# Designing a minibinder for the ferric uptake regulation protein of a Planctomycetota bacterium

Target sequence: MVPPGESSESCPVEIENELSIVEREMRRRGYRWTAQRQLIARVALSDHSHYSADELMELCRSHDARVSRATVYRTLAMLEDAGFVEGLDTGDGGRKFEHTLGHDHHDHMVCTQCGSITEFRDPELEQRQEAAAARHGFEIQSHSLKLFGRCRDCRSR

Starting binder, which serves as the first working design: QSELEKIKDILLESFDILEDELFERKDNASPEDAKIIQKIINIVEDIFDYILDILIKLIKKEKNQ

Here is the predicted structure of the unmutated complex.
């Protein structure tokens, strides 16, 4: 079970500001800012949950049934390369993604058998991370701890 | 990286190049020609989606063996 985030959903103004940054980055890379790419980026950046490329495609197709799988994969790769989403390899050979800028920090437990992701925060763990960084003169700006194993459901089978 | 994953990456890159060129030509075309180019774009998208669906399923099967 993914716990709810500490902050609300991104507001429409914040999404539109981020989308303008995405547009600039895509144009800089030589890509056209097509209607499909706009929709895909908006959906990918509006949600704080984790999704696979197929799940993102399904959600995009609920808004526009003609959304191309190939365009979803390429747009998501561009968003990941530019840092707007973070990808996480799962043990089942797939990948999950989440919006980088629009949520609080969360650590992840990834089931290597079913691919489920559980988000967590542990204040004592964060304190230890800060202490380690301080010993090395390092300022933490963000972090993401990933634990790989078997979830409760997979362990009970 | 498996050979199937390499083929998938090549196809995705090729799709980007082809689709962006088709959209550029559509934007510079007469309204009549733009409609034809849009139909070609739709067909290209359908073809690539079909091929990618097969490749993704094959890659998942290979990893589960």
């Amino acid at each position: 079970m993914v716990p709810p985030g500490e902050s609300s959903e991104s507001c429409p103004v914040e999404i539109e500001n981020e989308l303008s940054i995405v547009e600039r980055e895509m144009r800089r890379r030589g890509y056209r800012w097509t209607a499909q790419r706009q929709l895909i980026a908006r959906v990918a950046l509006s949600d704080h949950s984790h999704y696979s490329a197929d799940e993102l495609m399904e959600l995009c197709r609920s808004h526009d049934a003609r959304v191309s799988r190939a365009t979803v994969y390429r747009t998501l790769a561009m968003l990941e390369d530019a840092g707007f989403v973070e990808g996480l390899d799962t043990g089942d050979g797939g990948r999950k993604f989440e919006h980088t800028l629009g949520h609080d920090h969360h650590d992840h437990m990834v089931c290597t058998q079913c691919g489920s992701i559980t988000e967590f925060r542990d204040p004592e763990l964060e304190q230890r991370q800060e202490a380690a960084a301080a010993r090395h003169g390092f300022e933490i700006q963000s972090h993401s701890l990933k634990l790989f194993g078997r979830c409760r459901d997979c362990r009970s089978r | 990286q498996s050979e199937l994953e390499k083929i998938k990456d090549i196809l995705l890159e090729s799709f980007d190049i082809l689709e962006d060129e088709l959209f550029e030509r559509k934007d510079n075309a007469s309204p009549e020609d733009a409609k034809i180019i849009q139909k070609i774009i739709n067909i290209v998208e359908d073809i690539f989606d079909y091929i990618l669906d097969i490749l993704i399923k094959l890659i998942k099967k290979e990893k589960n063996q």

Every structure and effect described here is a computed prediction, with no binding measurements behind it.

## Candidate 1

What does D16W + F23E, both in the binder's first helix, do to the starting design?

Prediction: It binds much more tightly and becomes the working design. D16 lay against target Y31 and R74, forming salt bridges with R37 and R74. Tryptophan gives up the bridges but still touches those residues and also reaches M26, T75 and M78. Binder residue 23 shifts from target T34 to R32, and binder E19 now pairs with target R37. Burying a large ring among methionines and arginine stems plausibly helps, although neither mutation is tested alone.

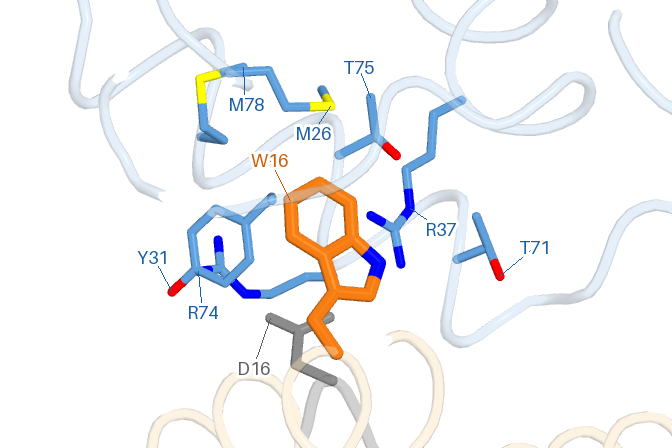
D16W beside target M26, Y31, R37, T71, R74, T75 and M78, with the old side chain gray, the new one orange and target residues blue. Each close-up shows one of several predicted models, with close polar atoms joined by dashes; the text follows the consensus of the predictions, so the two can differ.

## Candidate 2

How does the working design respond to F15K + W16Y?

Prediction: Affinity is far lower, and no reliable binding arrangement emerges. Binder F15 covered target A70 and T71, while W16 filled the neighboring patch. Lysine brings positive charge to an arginine-rich surface, and tyrosine offers a smaller, more polar ring. Either could be responsible.

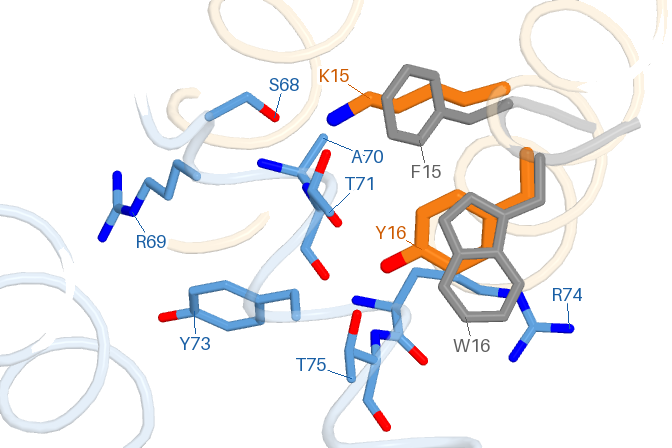
W16Y + F15K laid onto the earlier design's pose, with target S68, R69, A70, T71, Y73, R74 and T75.

## Candidate 3

What follows from F15V + E23Q in the first helix?

Prediction: Binding is much weaker. Valine at binder position 15 still meets target A70 but loses T71, probably because it is too short. Q23 stays against target R32, though without the negative charge that complements arginine.

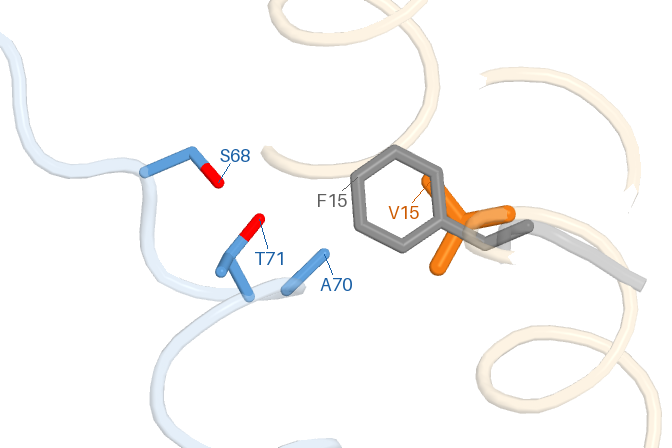
F15V with target S68, A70 and T71.

## Candidate 4

How does the binder fare with two new tyrosines, F15Y + E24Y?

Prediction: The pair greatly impairs binding. Binder Y15 keeps phenylalanine's contacts and adds hydrogen bonds to target S68 and T71. Y24 rests against target R32 in place of a salt bridge, and binder E23 loses that arginine. These losses, or the cost of stripping water from a hydroxyl, may outweigh the new bonds, which include binder E13's links to target Y31 and R74.

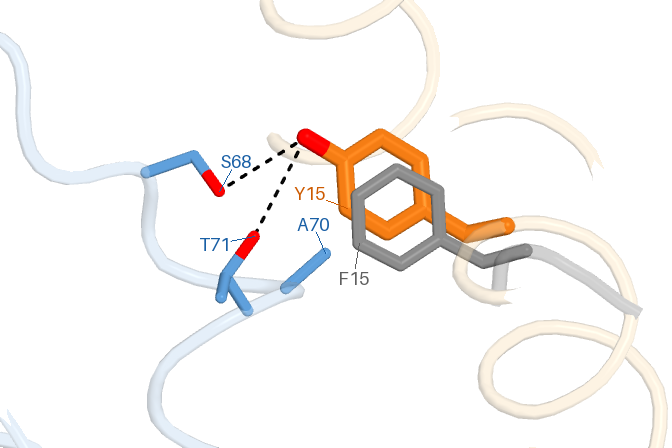
F15Y with target S68, A70 and T71.

## Candidate 5

What happens with D20N + I56V, one mutation in each helix?

Prediction: The candidate binds far more weakly. Binder D20 formed a salt bridge with target R37 and a hydrogen bond to the R32 backbone. Asparagine keeps that backbone bond and adds one to G30, but offers R37 only an uncharged hydrogen bond. Binder E24 also loses its bridge to target R32, and the shorter V56 only grazes target Y73. Both charge pairing and packing may suffer.

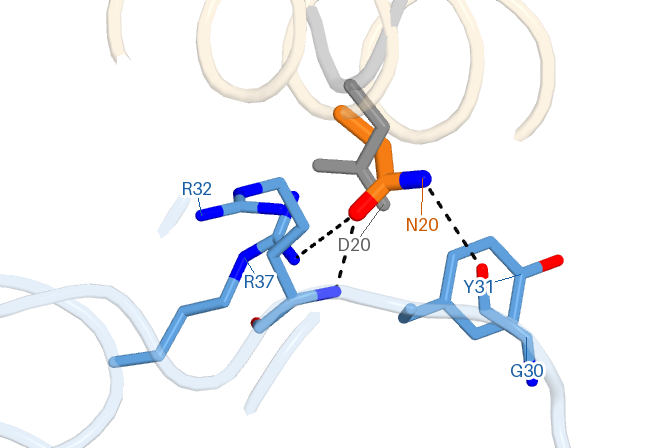
D20N with target G30, Y31, R32 and R37.

## Candidate 6

What is the effect of W16E + D53Q?

Prediction: Affinity falls sharply. Binder E16 forms salt bridges with target R37 and R74, as the original aspartate did, but abandons M26, T75 and M78. In the second helix, Q53 touches target R69 without D53's salt bridge, which passes to binder D49. The result suggests that ion pairs are a poor substitute for tryptophan's broad surface, though D53Q may contribute.

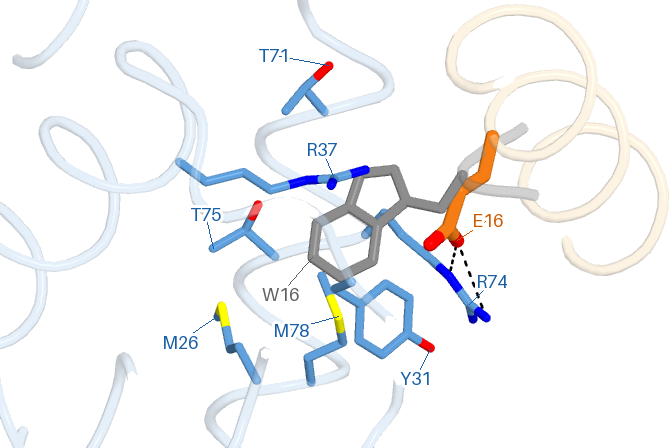
W16E with target M26, Y31, R37, T71, R74, T75 and M78.

## Candidate 7

How does D49A + N64Q, both in the second helix, change binding?

Prediction: Binding is greatly impaired. Binder D49 hydrogen-bonded to target S68 and the backbone of R69 and A70, at the start of a helix, where exposed NH groups suit a carboxylate. Alanine cannot make these bonds, and binder L12 also loses target A70. A new bond from binder Q64 to the target's D92 backbone apparently fails to compensate.

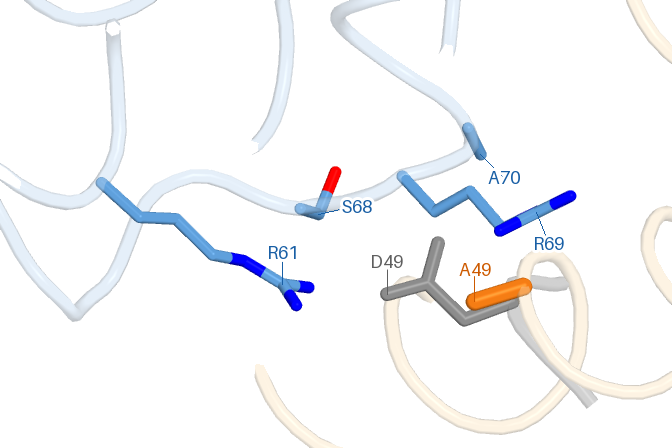
D49A with target R61, S68, R69 and A70.

## Candidate 8

What comes of W16E + E23Y?

Prediction: Affinity is much lower, with no dependable model of the complex. The binder gives up the tryptophan that spanned target M26, Y31 and M78, along with the acid beside target R32. W16E also appears in candidate 6, making it the likelier cause, but tyrosine's share is unknown.

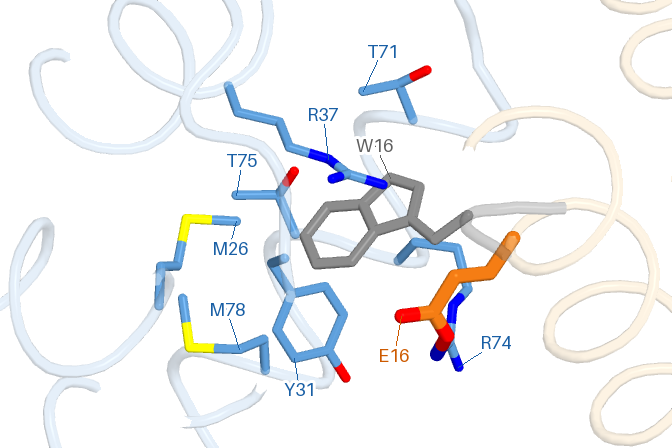
W16E with target M26, Y31, R37, T71, R74, T75 and M78.

## Candidate 9

Where does E13D + D20L leave the first helix's hold on the target?

Prediction: The binder is expected to bind far more weakly, and its placement is uncertain. Binder E13 had only marginal contact with target Y31 and R74, so shortening it seems the smaller change. Leucine at position 20 can supply neither the salt bridge to target R37 nor the hydrogen bond to the R32 backbone.

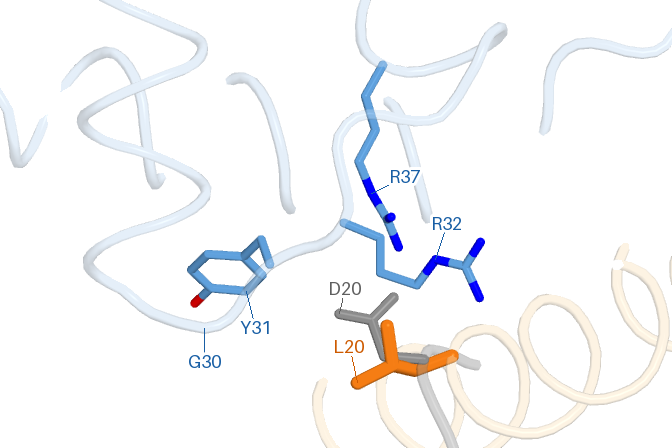
D20L with target G30, Y31, R32 and R37.

## Candidate 10

What does D49A + K63H do?

Prediction: It strongly impairs binding. Binder A49 again merely brushes target R69 and A70, and L12 again loses target A70. H63 makes no lasting contact where lysine touched target G93. Similar results with different partner mutations point to the loss of D49's hydrogen bonds as the common cause.

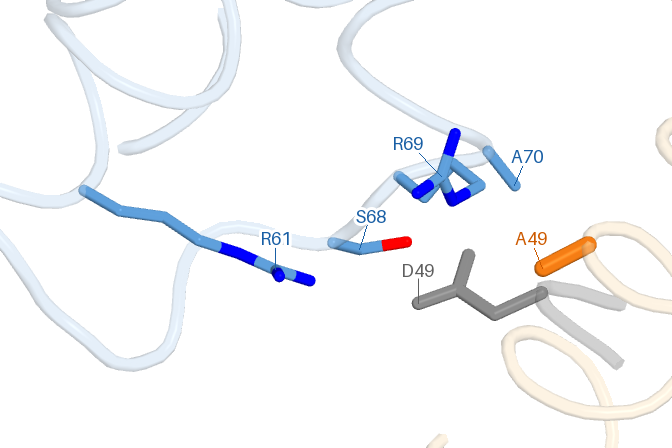
D49A with target R61, S68, R69 and A70.

## Candidate 11

How do the charge changes in E23K + L52D play out?

Prediction: Binding is much weaker, and no trustworthy pose is found. Binder L52 nestled against target R69, A70 and Y73, where a short, charged aspartate would probably be costly to bury. K23 puts a positive charge at a position that faced target R32, so repulsion may add to the loss.

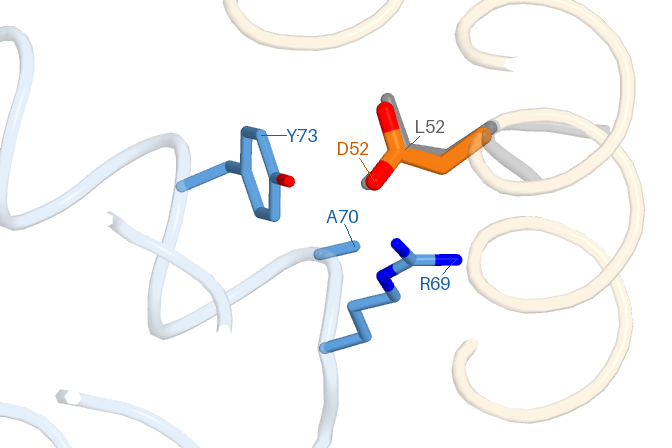
L52D laid onto the earlier design's pose, with target R69, A70 and Y73.

## Candidate 12

What results from E45Q + I56L in the second helix?

Prediction: Affinity is higher, and this candidate becomes the working design. Binder residue 45 still lies against target S68 and residue 56 against target Y73, so the contacts do not explain the gain. Glutamine keeps glutamate's length without its charge, and leucine generally suits a helix better than isoleucine. Either might help.

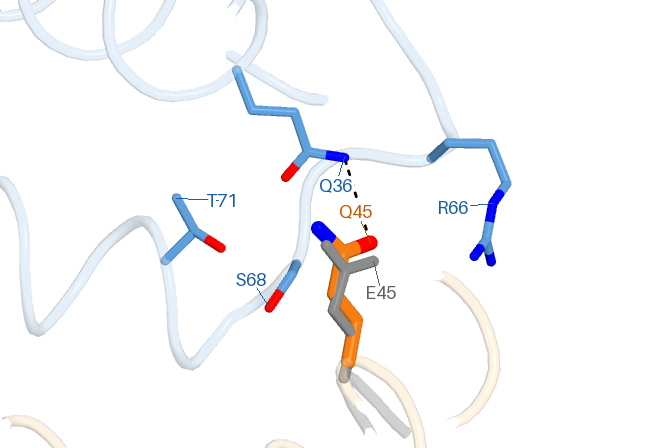
E45Q with target Q36, R66, S68 and T71.

## Candidate 13

With Q45 and L56 in place, what does L12D + D20M do?

Prediction: Affinity drops steeply, and the binder has no well-defined position. Binder L12 lay among target A70, Y73 and R74, while D20 paired with target R37. The mutations put a charge at a largely nonpolar contact and a nonpolar chain at a charged one, plausibly mismatching both.

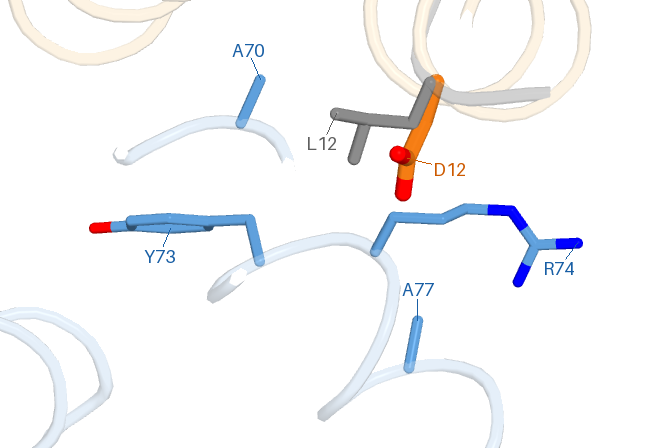
L12D laid onto the earlier design's pose, with target A70, Y73, R74 and A77.

## Candidate 14

What happens when Q45S + L56V shortens two side chains?

Prediction: The candidate binds much more weakly. Binder S45 keeps only a faint contact with target S68. V56 still meets target Y73, but has less surface to offer and a lower preference for helices. Reduced packing may be the cause, despite a new hydrogen bond from binder E19 to target T71.

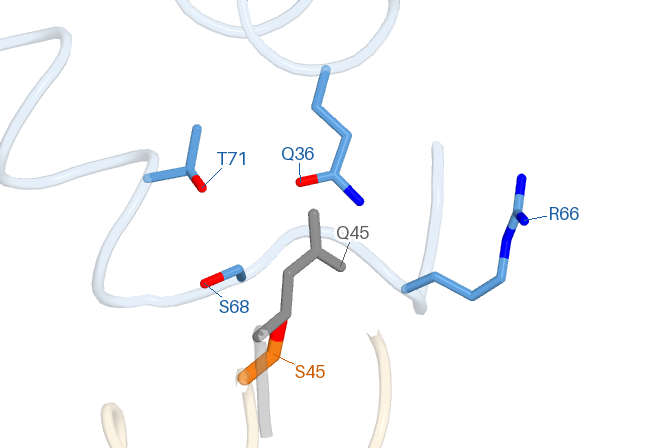
Q45S with target Q36, R66, S68 and T71.

## Candidate 15

How does the interface respond to the aromatic rings of L12W + L56F?

Prediction: Binding is far weaker. Binder W12 keeps target Y73 and R74, trades A70 for A77, and gains a backbone hydrogen bond with R74. F56 remains against target Y73, but binder L52 loses both R69 and Y73. The bulkier rings may crowd this region and push L52 away.

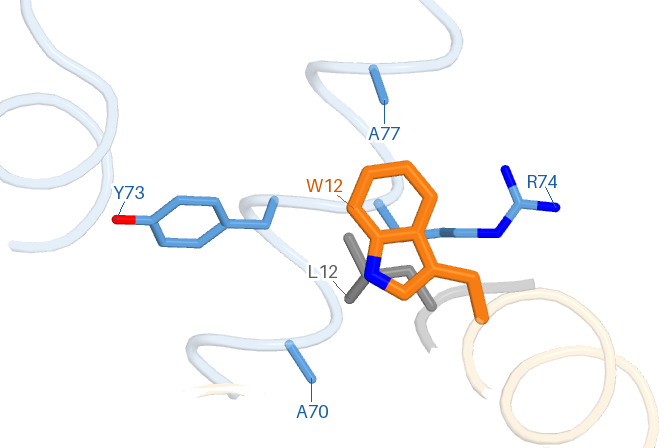
L12W with target A70, Y73, R74 and A77.

## Candidate 16

What is the outcome of L12I + E23D?

Prediction: Affinity is lower, though the drop is smaller than for the preceding candidate. Binder I12 retains target Y73 and R74 but misses A70, and W16 loses target M78. D23 keeps its contacts with target R32 and T34 and adds a salt bridge to R32. The altered nonpolar fit may cost more than that bridge returns.

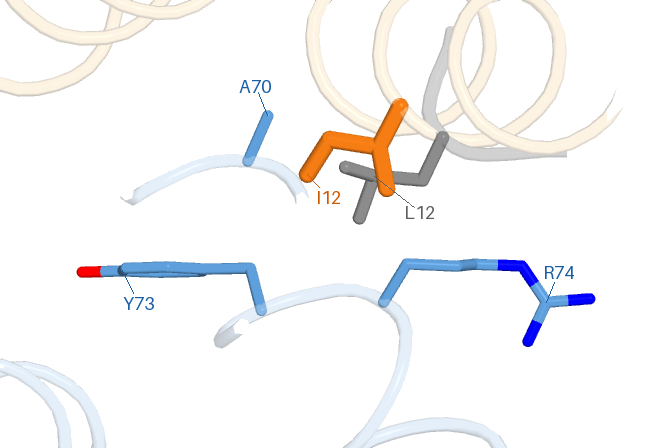
L12I with target A70, Y73 and R74.

## Candidate 17

How does E24L + D53P affect the working design?

Prediction: It severely impairs binding. Binder E24 and D53 formed salt bridges with target R32 and R69, respectively, and both bridges disappear. L24 scarcely reaches R32, which binder E23 also loses. P53 still touches R69, but proline lacks a backbone NH and may distort the second helix.

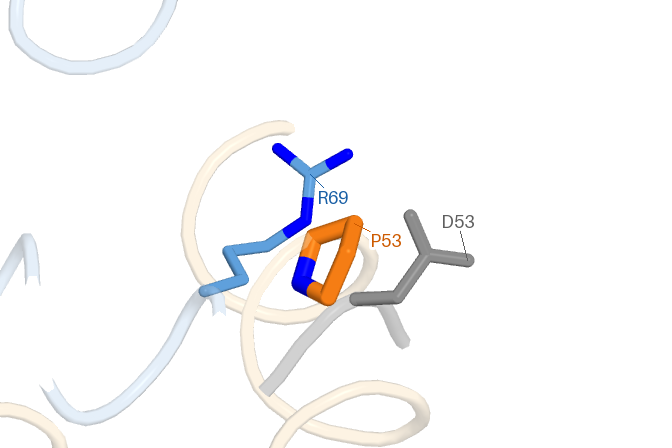
D53P with target R69.

## Candidate 18

What does F15E + E24P bring to the first helix?

Prediction: The binder has far lower affinity. Binder E15 makes only slight contact with target A70 and T71, which phenylalanine covered. P24 touches target R32 without a salt bridge and may bend the helix, while binder W16 loses target M78. Lost packing, lost charge pairing and helix strain could all contribute.

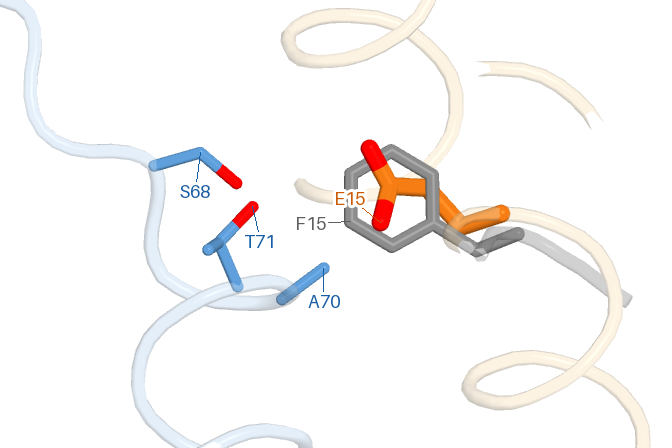
F15E with target S68, A70 and T71.

## Candidate 19

How does the binder do with D20I + F48I?

Prediction: It binds much more weakly. Binder I20 loses aspartate's bonds to target R32 and R37 and only skims G30. Residue 48 has little contact with target A70 before or after, though its change could affect packing inside the binder. Binder F15 and W16 also lose target T71 and T75, respectively. The result fits the other replacements of D20, which all remove its charge.

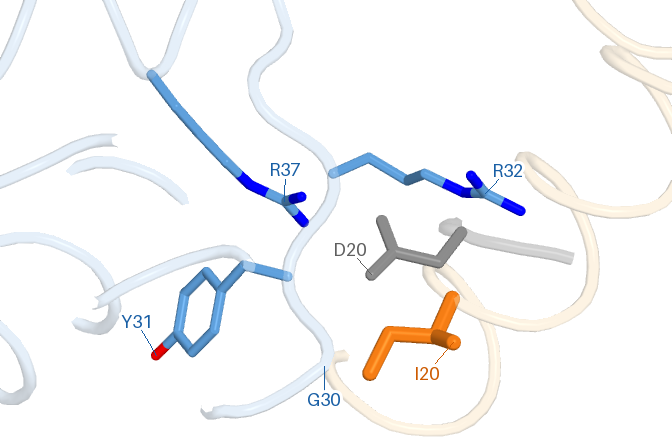
D20I with target G30, Y31, R32 and R37.

## The final design

Candidate 12 is the best overall, carrying D16W + F23E + E45Q + I56L. Its interface is modelled with confidence, and it is predicted to bind much more tightly than the starting design.

Final sequence: QSELEKIKDILLESFWILEDELEERKDNASPEDAKIIQKIINIVQDIFDYILDILLKLIKKEKNQ

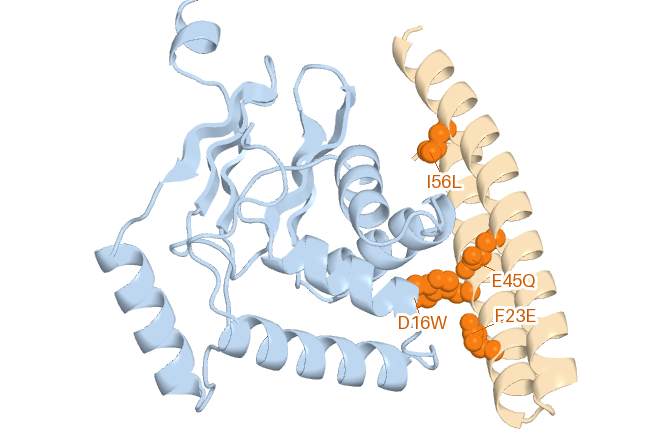
The whole final complex, with the target pale blue, the binder pale orange and side chains that differ from the start as orange spheres.

## What this target wants from a binder

Mutations came in pairs, so preferences at single positions are inferences. The predictions favor a nonpolar center: binder W16 against target M26, Y31, R37, R74, T75 and M78, F15 over target A70 and T71, and leucines at 12, 52 and 56 around target Y73.

Around that center, they favor acids facing the target's arginines. Binder E19 and D20 pair with R37, E24 and D27 with R32, and D53 with R69, while E23 lies beside R32. Binder D49 appears especially important for its hydrogen bonds at the start of the target's R69 helix, and glutamine at 45 suits the neighboring target S68.

The predictions argue against replacing F15 or W16, removing the carboxylate at 20 or 49, shortening residue 45, and changing the size or branching of the interface leucines. They also disfavor charges in the nonpolar center, lysines facing this arginine-rich surface and prolines within the helices. Extra hydrogen bonds or salt bridges do not appear to repay the loss of a close nonpolar fit.